Q: What is the target, and what is the starting design?

A: The target is a DUF465 domain-containing protein from Alphaproteobacteria, and the binder is an antibody Fv. All structures and binding effects described here are computed, not measured.

Target: MDEKSEQQARLAELKDQHRSLDDAIADMKAAPGDSLLEIQRLKKEKLSLRDGITRLEAILFPDIIA

Starting design: VH: QVQLQQSGAEVKKPGSSVKVSCKASGGTFYRLAFSWVRQAPGQGLEWMGGIDLIKGTTNYAQKFQGRVTITADESTSTAYMELSSLRSEDTAVYYCAQDRPRLYDMDYWGKGTLVTVSS VL: SYVLTQPPSASGTPGQRVAISCSGSNSNGGKLLIHWYQQLPGAAPKLLIYSHRRRPSGVPDRFSGSNSGTSASLAISRLQSEDEADYYCAAADISEDTLVFGGGTKVTVL

This is the structural model for those sequences.
């Protein structure tokens, strides 16, 4: 598998992980009770994934980002 | 697609240790969170512990604390589980799995490694 | 630590709806995410439902999950012979960073 195809697969995976965190945050907000600390942890993980997504998009699609 | 390739079956004597490997392969991969789950013959699933290389953390089920060590090698995308002081009740299939983020929604699983402990 | 309780077995005929309960006994439990796993005979477990009710890609919509406060439930509608398997609930404790499986439910299609 060439490097570009590997980076495209990694980008798709990171986006899937980001959506999974969105789902978890939404479900914790909808549940009864206080989940503030758990939601803050998940948001921090989401920011880390967003940073990775942004770097890969810059590598793969430089004209779109610039 | 990510595939998890586990090391082969092992036969061990009581009191010894076993180290099972789990290599993630199949193209570009970013999931660096591994869990280990075992299943004794005819029994249910039992979570042993996991490692998150993004955060640099490990965590173990209380039952296995002190006997299990989970490590990983980022450069080879390989996780390891070592179980020490083996007893006959440790005979089980040992699965590795990866979750998407560290939420334990484990959608990639290895095929399992049979570890048999007998005298 | 807490225990997840599932019925040991459940059965139905093709076309029926089968529901499997999953309840916890820990009064001090944190906020939990409930997942469901299917294990076909001789196979590794497969993620069936995540985060209480969400289906991964490729899981048919006849599988649904719910959570009503103190217990979770997996429902299999339009039961088919290939649904004969063991089903496990799992509780992810995000604050403690741990996972616990229920004891499993063997579903038989009559």
């Amino acid at each position: 598998m060439d490097e570009k195809s590997e980076q495209q697969a990694r980008l798709a995976e990171l986006k899937d992980q980001h959506r999974s965190l969105d789902d978890a945050i939404a479900d914790m907000k909808a549940a009864p009770g206080d989940s503030l600390l758990e939601i803050q942890r998940l948001k921090k993980e989401k920011l880390s994934l967003r940073d990775g997504i942004t770097r890969l998009e810059a590598i793969l699609f430089p004209d779109i980002i610039a | 697609q990510v595939q998890l390739q586990q090391s082969g079956a092992e036969v061990k004597k009581p009191g010894s240790s076993v180290k099972v490997s789990c290599k993630a392969s199949g193209g570009t991969f970013y999931r660096l969170a591994f869990s280990w789950v075992r299943q004794a013959p005819g029994q249910g699933l039992e979570w042993m512990g996991g490692i998150d290389l993004i955060k640099g953390t490990t965590n173990y089920a209380q039952k296995f604390q002190g006997r299990v060590t989970i490590t990983a090698d980022e450069s080879t995308s390989t996780a390891y589980m070592e179980l020490s002081s083996l007893r006959s009740e440790d005979t089980a299939v040992y699965y590795c799995a990866q979750d998407r983020p560290r939420l334990y929604d484990m959608d990639y699983w290895g095929k399992g490694t049979l570890v048999t402990v007998s005298s | 630590s807490y225990v997840l309780t599932q019925p040991p077995s459940a059965s139905g005929t093709p076309g029926q709806r089968v529901a499997i309960s999953c309840s916890g006994s820990n009064s001090n439990g944190g906020k939990l995410l409930i997942h469901w796993y299917q294990q076909l005979p001789g196979a590794a477990p497969k993620l069936l439902i995540y985060s209480h009710r969400r289906r991964p890609s490729g899981v048919p919509d006849r599988f649904s999950g719910s959570n009503s406060g103190t217990s979770a439930s997996l429902a299999i509608s339009r039961l088919q012979s290939e649904d004969e398997a063991d089903y496990y609930c799992a509780a992810a404790d995000i604050s403690e960073d741990t996972l616990v499986f229920g004891g499993g439910t063997k579903v038989t299609v009559l």

Numbering runs sequentially along each chain, without an antibody scheme.

Q: How does the antibody sit?

A: It lies along a mostly helical surface rich in acidic residues. Heavy-chain Arg31, Arg100 and Lys55 form salt bridges among target Glu13, Asp16 and Glu45, while heavy-chain Pro101 and Leu103 pack around target Leu21. Light-chain CDR-L2 faces target Asp23 and Asp27, CDR-L1 reaches the loop around target Pro32, and CDR-L3 meets target Glu38 and Arg41.

Q: What happens with heavy-chain Arg31His in CDR-H1 and light-chain Arg54Thr in CDR-L2?

A: This candidate ranks lower than the starting design, which stays as the current lead. Heavy-chain Arg31 pairs with target Glu13 and Asp16, and light-chain Arg54 with target Asp23 and Asp27. The replacements are shorter and largely uncharged, and the model cannot place the antibody reliably. Lost charge pairing is a plausible cause, though neither substitution is tested alone.

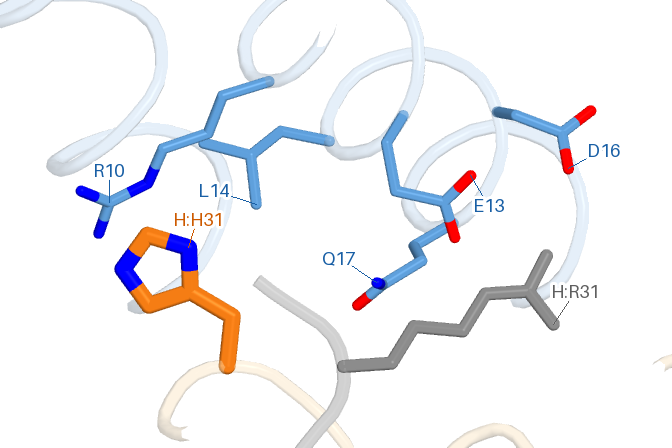
Heavy-chain Arg31His overlaid on the earlier pose near target Glu13 and Asp16, with the old side chain gray, the new one orange and target residues blue. Here and below, any dashes link polar atoms that lie close in one sampled model; the discussion ignores those that don't recur across predictions.

Q: What about heavy-chain Asp105Glu in CDR-H3 with light-chain Leu33Phe in CDR-L1?

A: The pair comes out behind in the prediction and is dropped. Heavy-chain Asp105 hydrogen-bonds to target Ser20, and light-chain Leu33 grazes target Ala24 and Met28. Both replacements are larger and might crowd the interface, but no trustworthy pose emerges to check that.

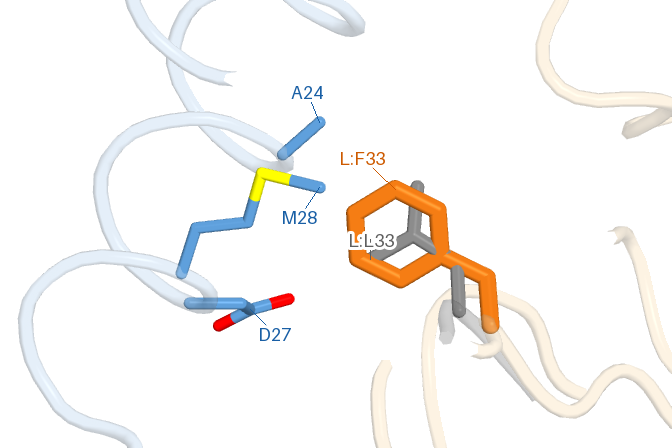
Light-chain Leu33Phe beside target Ala24, Asp27 and Met28.

Q: And heavy-chain Tyr108Phe in CDR-H3 with light-chain Arg53Lys in CDR-L2?

A: The ranking is essentially unchanged, so the starting design stays. Heavy-chain Tyr108 only brushes target Glu13, while light-chain Arg53 forms a salt bridge with target Asp27. Neither replacement holds a steady contact, though light-chain Leu33 now packs against target Met28. That salt bridge seems dispensable, at least when the positive charge remains.

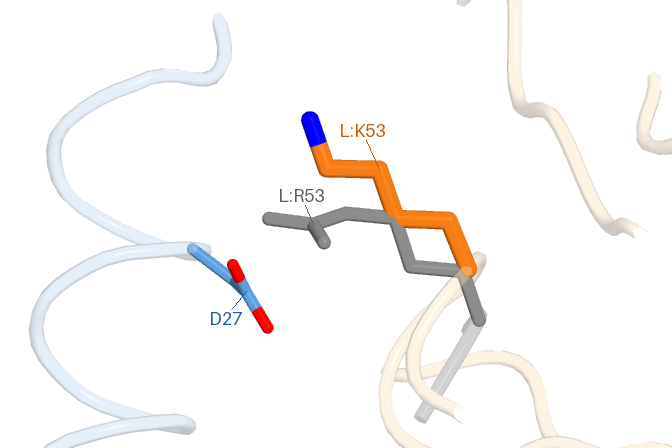
Light-chain Arg53Lys near target Asp27.

Q: How does heavy-chain Leu103Ile in CDR-H3 fare?

A: It is much more likely to bind, by the model, and becomes the current lead. Leucine packs against target Leu21, Ala24 and Leu42, whereas isoleucine only skims target Ser20, Leu21 and Ala24, so its own contacts do not explain the gain.

Elsewhere, heavy-chain Leu32 gains packing on target Glu13, heavy-chain Arg102 reaches target Leu42, and heavy-chain framework Glu74 pairs with target Arg10. Heavy-chain Lys55 no longer sits near the like charge of target Arg41, while heavy-chain Tyr30 and Pro101 lose some packing. Isoleucine branches closer to the backbone, which may reshape the loop and reseat the heavy chain.

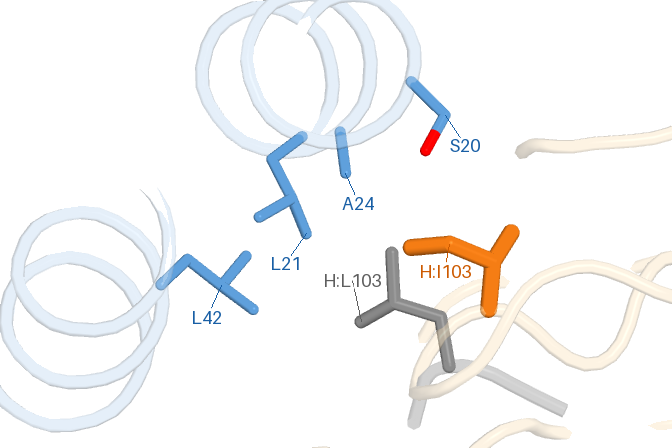
Heavy-chain Leu103Ile among target Ser20, Leu21, Ala24 and Leu42.

Q: What does light-chain Arg54Tyr do?

A: The candidate is expected to be a far weaker binder than the current lead and is set aside. The arginine lies against target Asp23 and Asp27, forming a salt bridge with the latter. Tyrosine offers bulk but no positive charge, and the pose becomes uncertain. This lone substitution suggests that the acidic patch needs arginine's charge and reach.

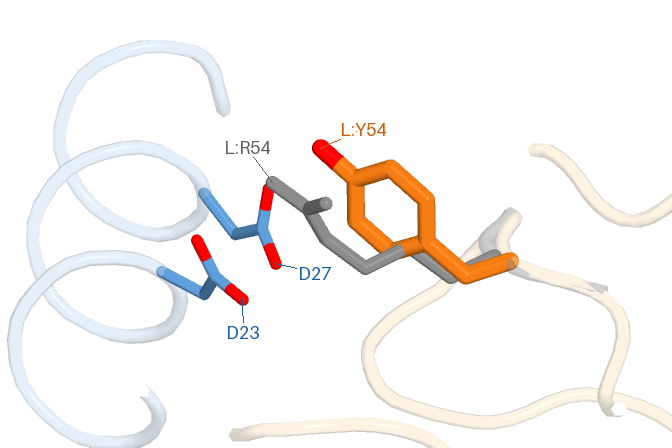
Light-chain Arg54Tyr overlaid on the earlier pose by target Asp23 and Asp27.

Q: What about light-chain Ser51Asp in CDR-L2 with light-chain Ser95Arg in CDR-L3?

A: This candidate ranks far lower and is not kept. Light-chain Ser51 hydrogen-bonds to target Asp27. Light-chain Ser95 does so to target Glu38 and, through its backbone, to target Arg41. No dependable pose remains. Either substitution could bring like charges together: aspartate beside target Asp27, or arginine beside target Arg41.

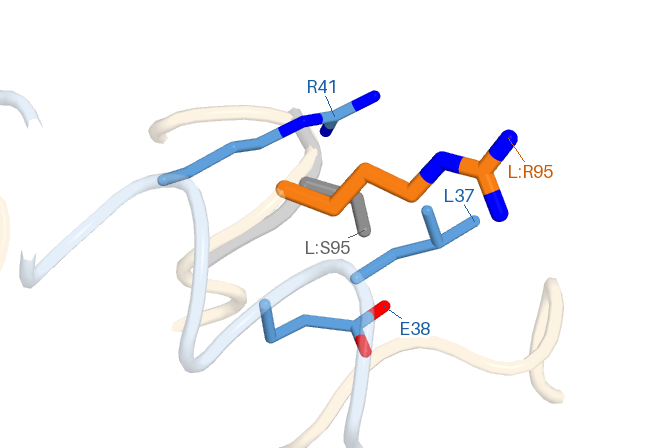
Light-chain Ser95Arg overlaid on the earlier pose near target Leu37, Glu38 and Arg41.

Q: And light-chain Gly30Ser with light-chain Leu33Trp, both in CDR-L1?

A: They come out far behind in the prediction, so the current lead stays. Light-chain Gly30 makes a backbone-to-backbone hydrogen bond with target Pro32, and light-chain Leu33 rests on target Ala24 and Met28. The model finds no convincing placement for the variant. Tryptophan may be too large here, which would fit the earlier phenylalanine result, but both come with a second substitution.

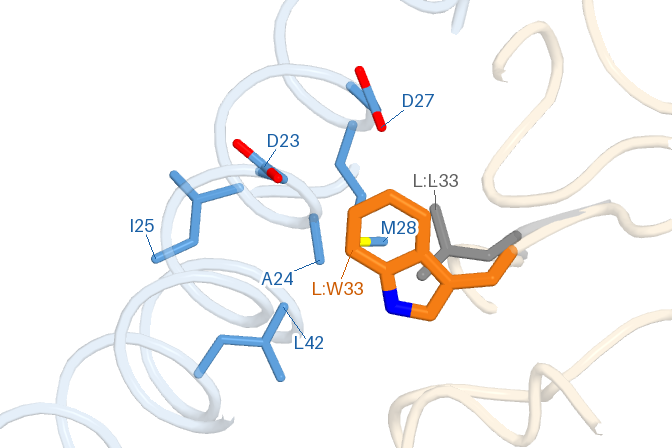
Light-chain Leu33Trp overlaid on the earlier pose near target Ala24, Asp27 and Met28.

Q: How do heavy-chain Tyr30Ile in CDR-H1 and heavy-chain Arg102Val in CDR-H3 fare?

A: The candidate ranks higher, and both substitutions carry into the new current lead. Heavy-chain position 30 only grazes target Glu13, before and after. Heavy-chain Arg102 packs on target Leu42 and pairs with target Glu45; valine gives up the salt bridge and packs on target Leu21 and Glu45. Light-chain Ile94 and Asp97 also engage target Arg41, although light-chain Ser95 loses its bond there. A compact nonpolar side chain may suit this leucine-lined spot, but the credit belongs to the pair.

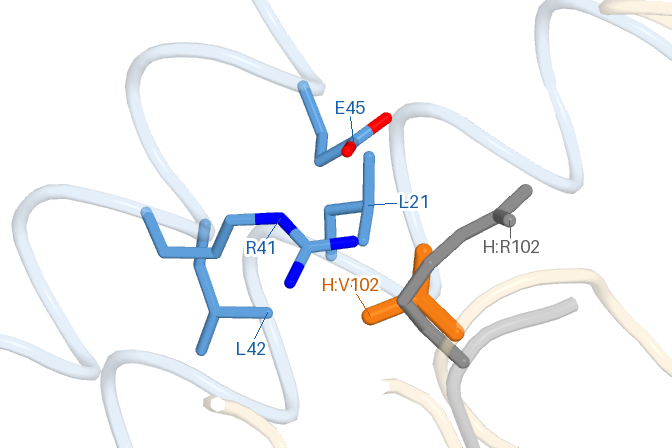
Heavy-chain Arg102Val among target Leu21, Arg41, Leu42 and Glu45.

Q: What happens with heavy-chain Asp99Gln in CDR-H3 and light-chain Ser95Asn?

A: This candidate is expected to be a stronger binder and takes over as the current lead. Heavy-chain position 99 has no steady target contact in either form. Light-chain Ser95 by now only brushes target Glu38 and Arg41, whereas asparagine packs against target Glu38 and hydrogen-bonds to it. Light-chain His52 shifts from target Asp27 to Met28, and light-chain Asp97 loses its salt bridge. The asparagine's longer reach may help, as may removing a negative charge near an acidic target.

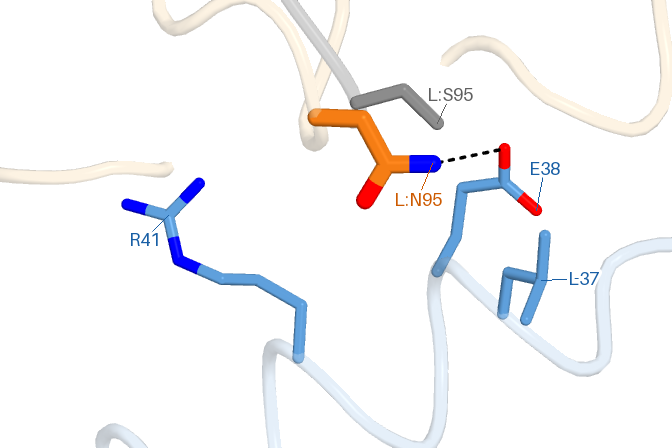
Light-chain Ser95Asn beside target Leu37, Glu38 and Arg41.

Q: And light-chain Asn95Lys?

A: It is less likely to bind, by the model, so asparagine stays. The hydrogen bond and packing with target Glu38 disappear, and lysine merely skims target Arg41. With acidic and basic target residues side by side, a short neutral amide seems to fit better than a long positive side chain.

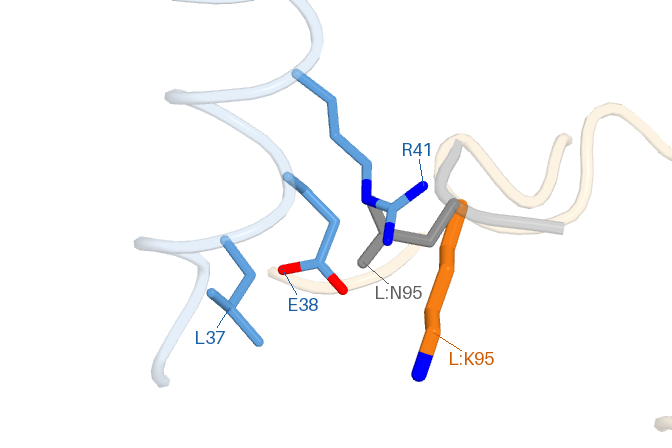
Light-chain Asn95Lys near target Leu37, Glu38 and Arg41.

Q: What about heavy-chain Ile54Ser in CDR-H2 with heavy-chain Pro101Val in CDR-H3?

A: The pair ranks lower and is dropped. Heavy-chain Ile54 packs on target Leu14, a contact the small, polar serine loses. Valine keeps proline's packing on target Gln17 and adds target Leu21, but loses the backbone hydrogen bond to target Gln17. Heavy-chain Leu32 also stops packing on target Arg10, Glu13 and Leu14. Lost nonpolar contact or a more flexible CDR-H3 could be responsible.

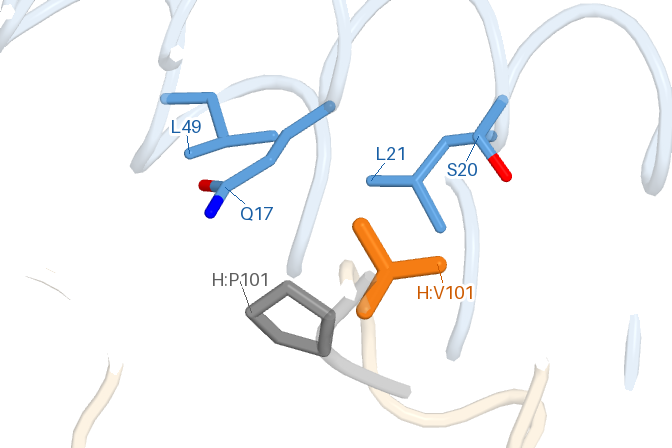
Heavy-chain Pro101Val near target Gln17, Ser20 and Leu21.

Q: What does light-chain Gly30Ser do alone?

A: It comes out level in the prediction and is not adopted. Glycine now only brushes the region around target Pro32. Serine packs on target Gly33 and hydrogen-bonds to the backbone of target Asp34, while heavy-chain Leu32 and Ile54 lose touch with target Leu14. This tolerance points to tryptophan as the problem in the earlier pair, although the background design differs.

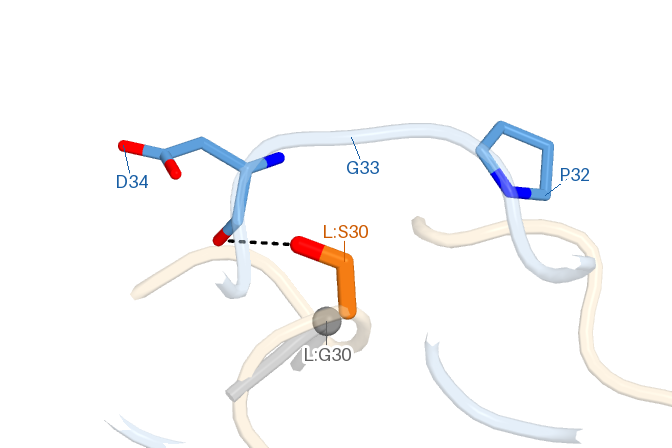
Light-chain Gly30Ser beside target Pro32, Gly33 and Asp34.

Q: And heavy-chain Arg31Leu with heavy-chain Leu32Ile, both in CDR-H1?

A: The candidate ranks about the same, leaving the current lead in place. Heavy-chain position 31 trades salt bridges with target Glu13 and Asp16 for packing on target Arg10, Glu13 and Leu14, plus a backbone hydrogen bond to target Gln17. Heavy-chain position 32, which covered those same packing partners, keeps only target Glu13. Packing apparently can stand in for charge here, which suggests that the earlier candidate with histidine suffered more from its light-chain substitution.

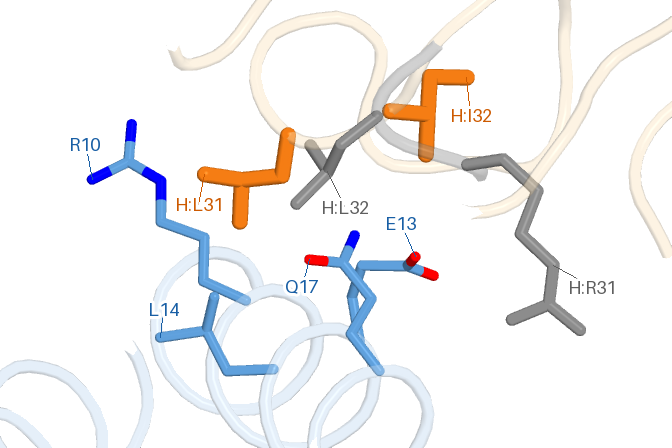
Heavy-chain Arg31Leu and Leu32Ile near target Arg10, Glu13, Leu14 and Gln17, with the old binder overlaid on the new pose.

Q: How do light-chain Lys31Asn in CDR-L1 and light-chain Arg54Ile fare?

A: This candidate is far less likely to bind, by the model, and is discarded. Light-chain Lys31 pairs with target Asp34, hydrogen-bonds to its backbone and packs on target Glu38. Light-chain Arg54 bridges target Asp23 and Asp27. With both charges gone, the placement is unreliable. Given the tyrosine result, losing the arginine could suffice, so the lysine's share is unknown.

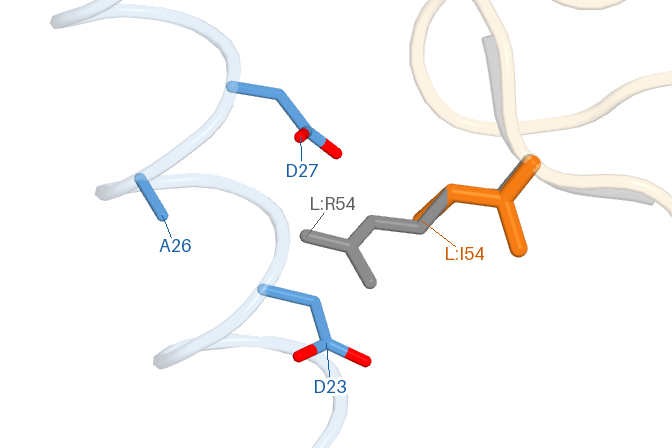
Light-chain Arg54Ile overlaid on the earlier pose near target Asp23, Ala26 and Asp27.

Q: What about heavy-chain Val102Arg with light-chain Asn95Ser?

A: Restoring these starting residues comes out far behind in the prediction, so neither is kept. Arginine regains the salt bridge with target Glu45, but leaves target Leu21 and sits near the like charge of target Arg41. Serine still hydrogen-bonds to target Glu38, and its backbone bonds to target Arg41, but asparagine's packing is gone. Repulsion and poorer packing may outweigh the recovered polar contacts.

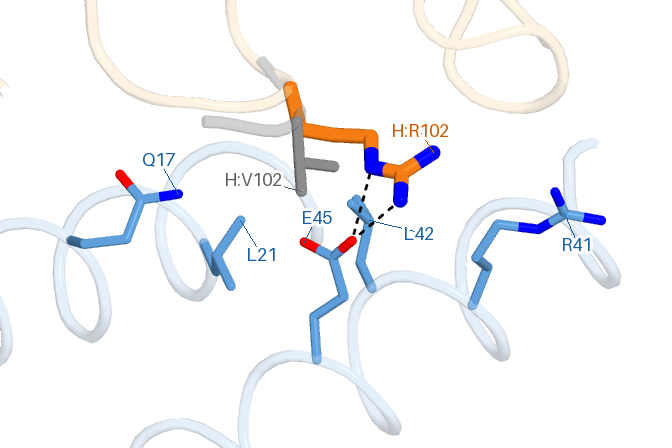
Heavy-chain Val102Arg among target Leu21, Arg41, Leu42 and Glu45.

Q: Which design is best overall?

A: It carries heavy-chain Tyr30Ile, Asp99Gln, Arg102Val and Leu103Ile, with light-chain Ser95Asn. It is expected to be a much stronger binder than the starting design, and its interface is predicted with confidence.

Final design: VH: QVQLQQSGAEVKKPGSSVKVSCKASGGTFIRLAFSWVRQAPGQGLEWMGGIDLIKGTTNYAQKFQGRVTITADESTSTAYMELSSLRSEDTAVYYCAQQRPVIYDMDYWGKGTLVTVSS VL: SYVLTQPPSASGTPGQRVAISCSGSNSNGGKLLIHWYQQLPGAAPKLLIYSHRRRPSGVPDRFSGSNSGTSASLAISRLQSEDEADYYCAAADINEDTLVFGGGTKVTVL

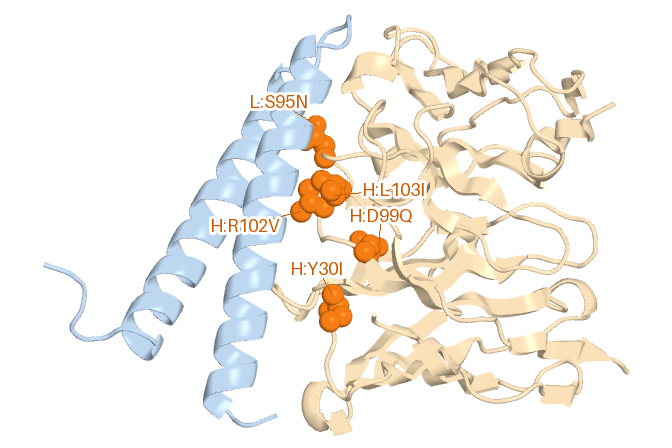
The final complex, with the target pale blue, the binder pale orange and side chains that differ from the start as orange spheres.

Q: What does this target want from a binder?

A: The predictions favor positive side chains facing its acidic patches, above all light-chain Arg54 at target Asp23 and Asp27. Light-chain Lys31 and heavy-chain Arg100 and Lys55 supply similar pairings, though their individual worth is untested. Near target Leu21, the predictions favor compact, branched nonpolar residues: heavy-chain Ile103 and, with less direct evidence, Val102. Heavy-chain Leu32 and Ile54 cover target Leu14, heavy-chain Pro101 holds target Gln17, and a neutral amide at light-chain position 95 suits target Glu38.

The predictions argue against replacing light-chain Arg54 or placing long positive side chains beside target Arg41. On evidence from paired substitutions only, they also disfavor aromatic bulk at light-chain position 33 and an acid at light-chain position 51.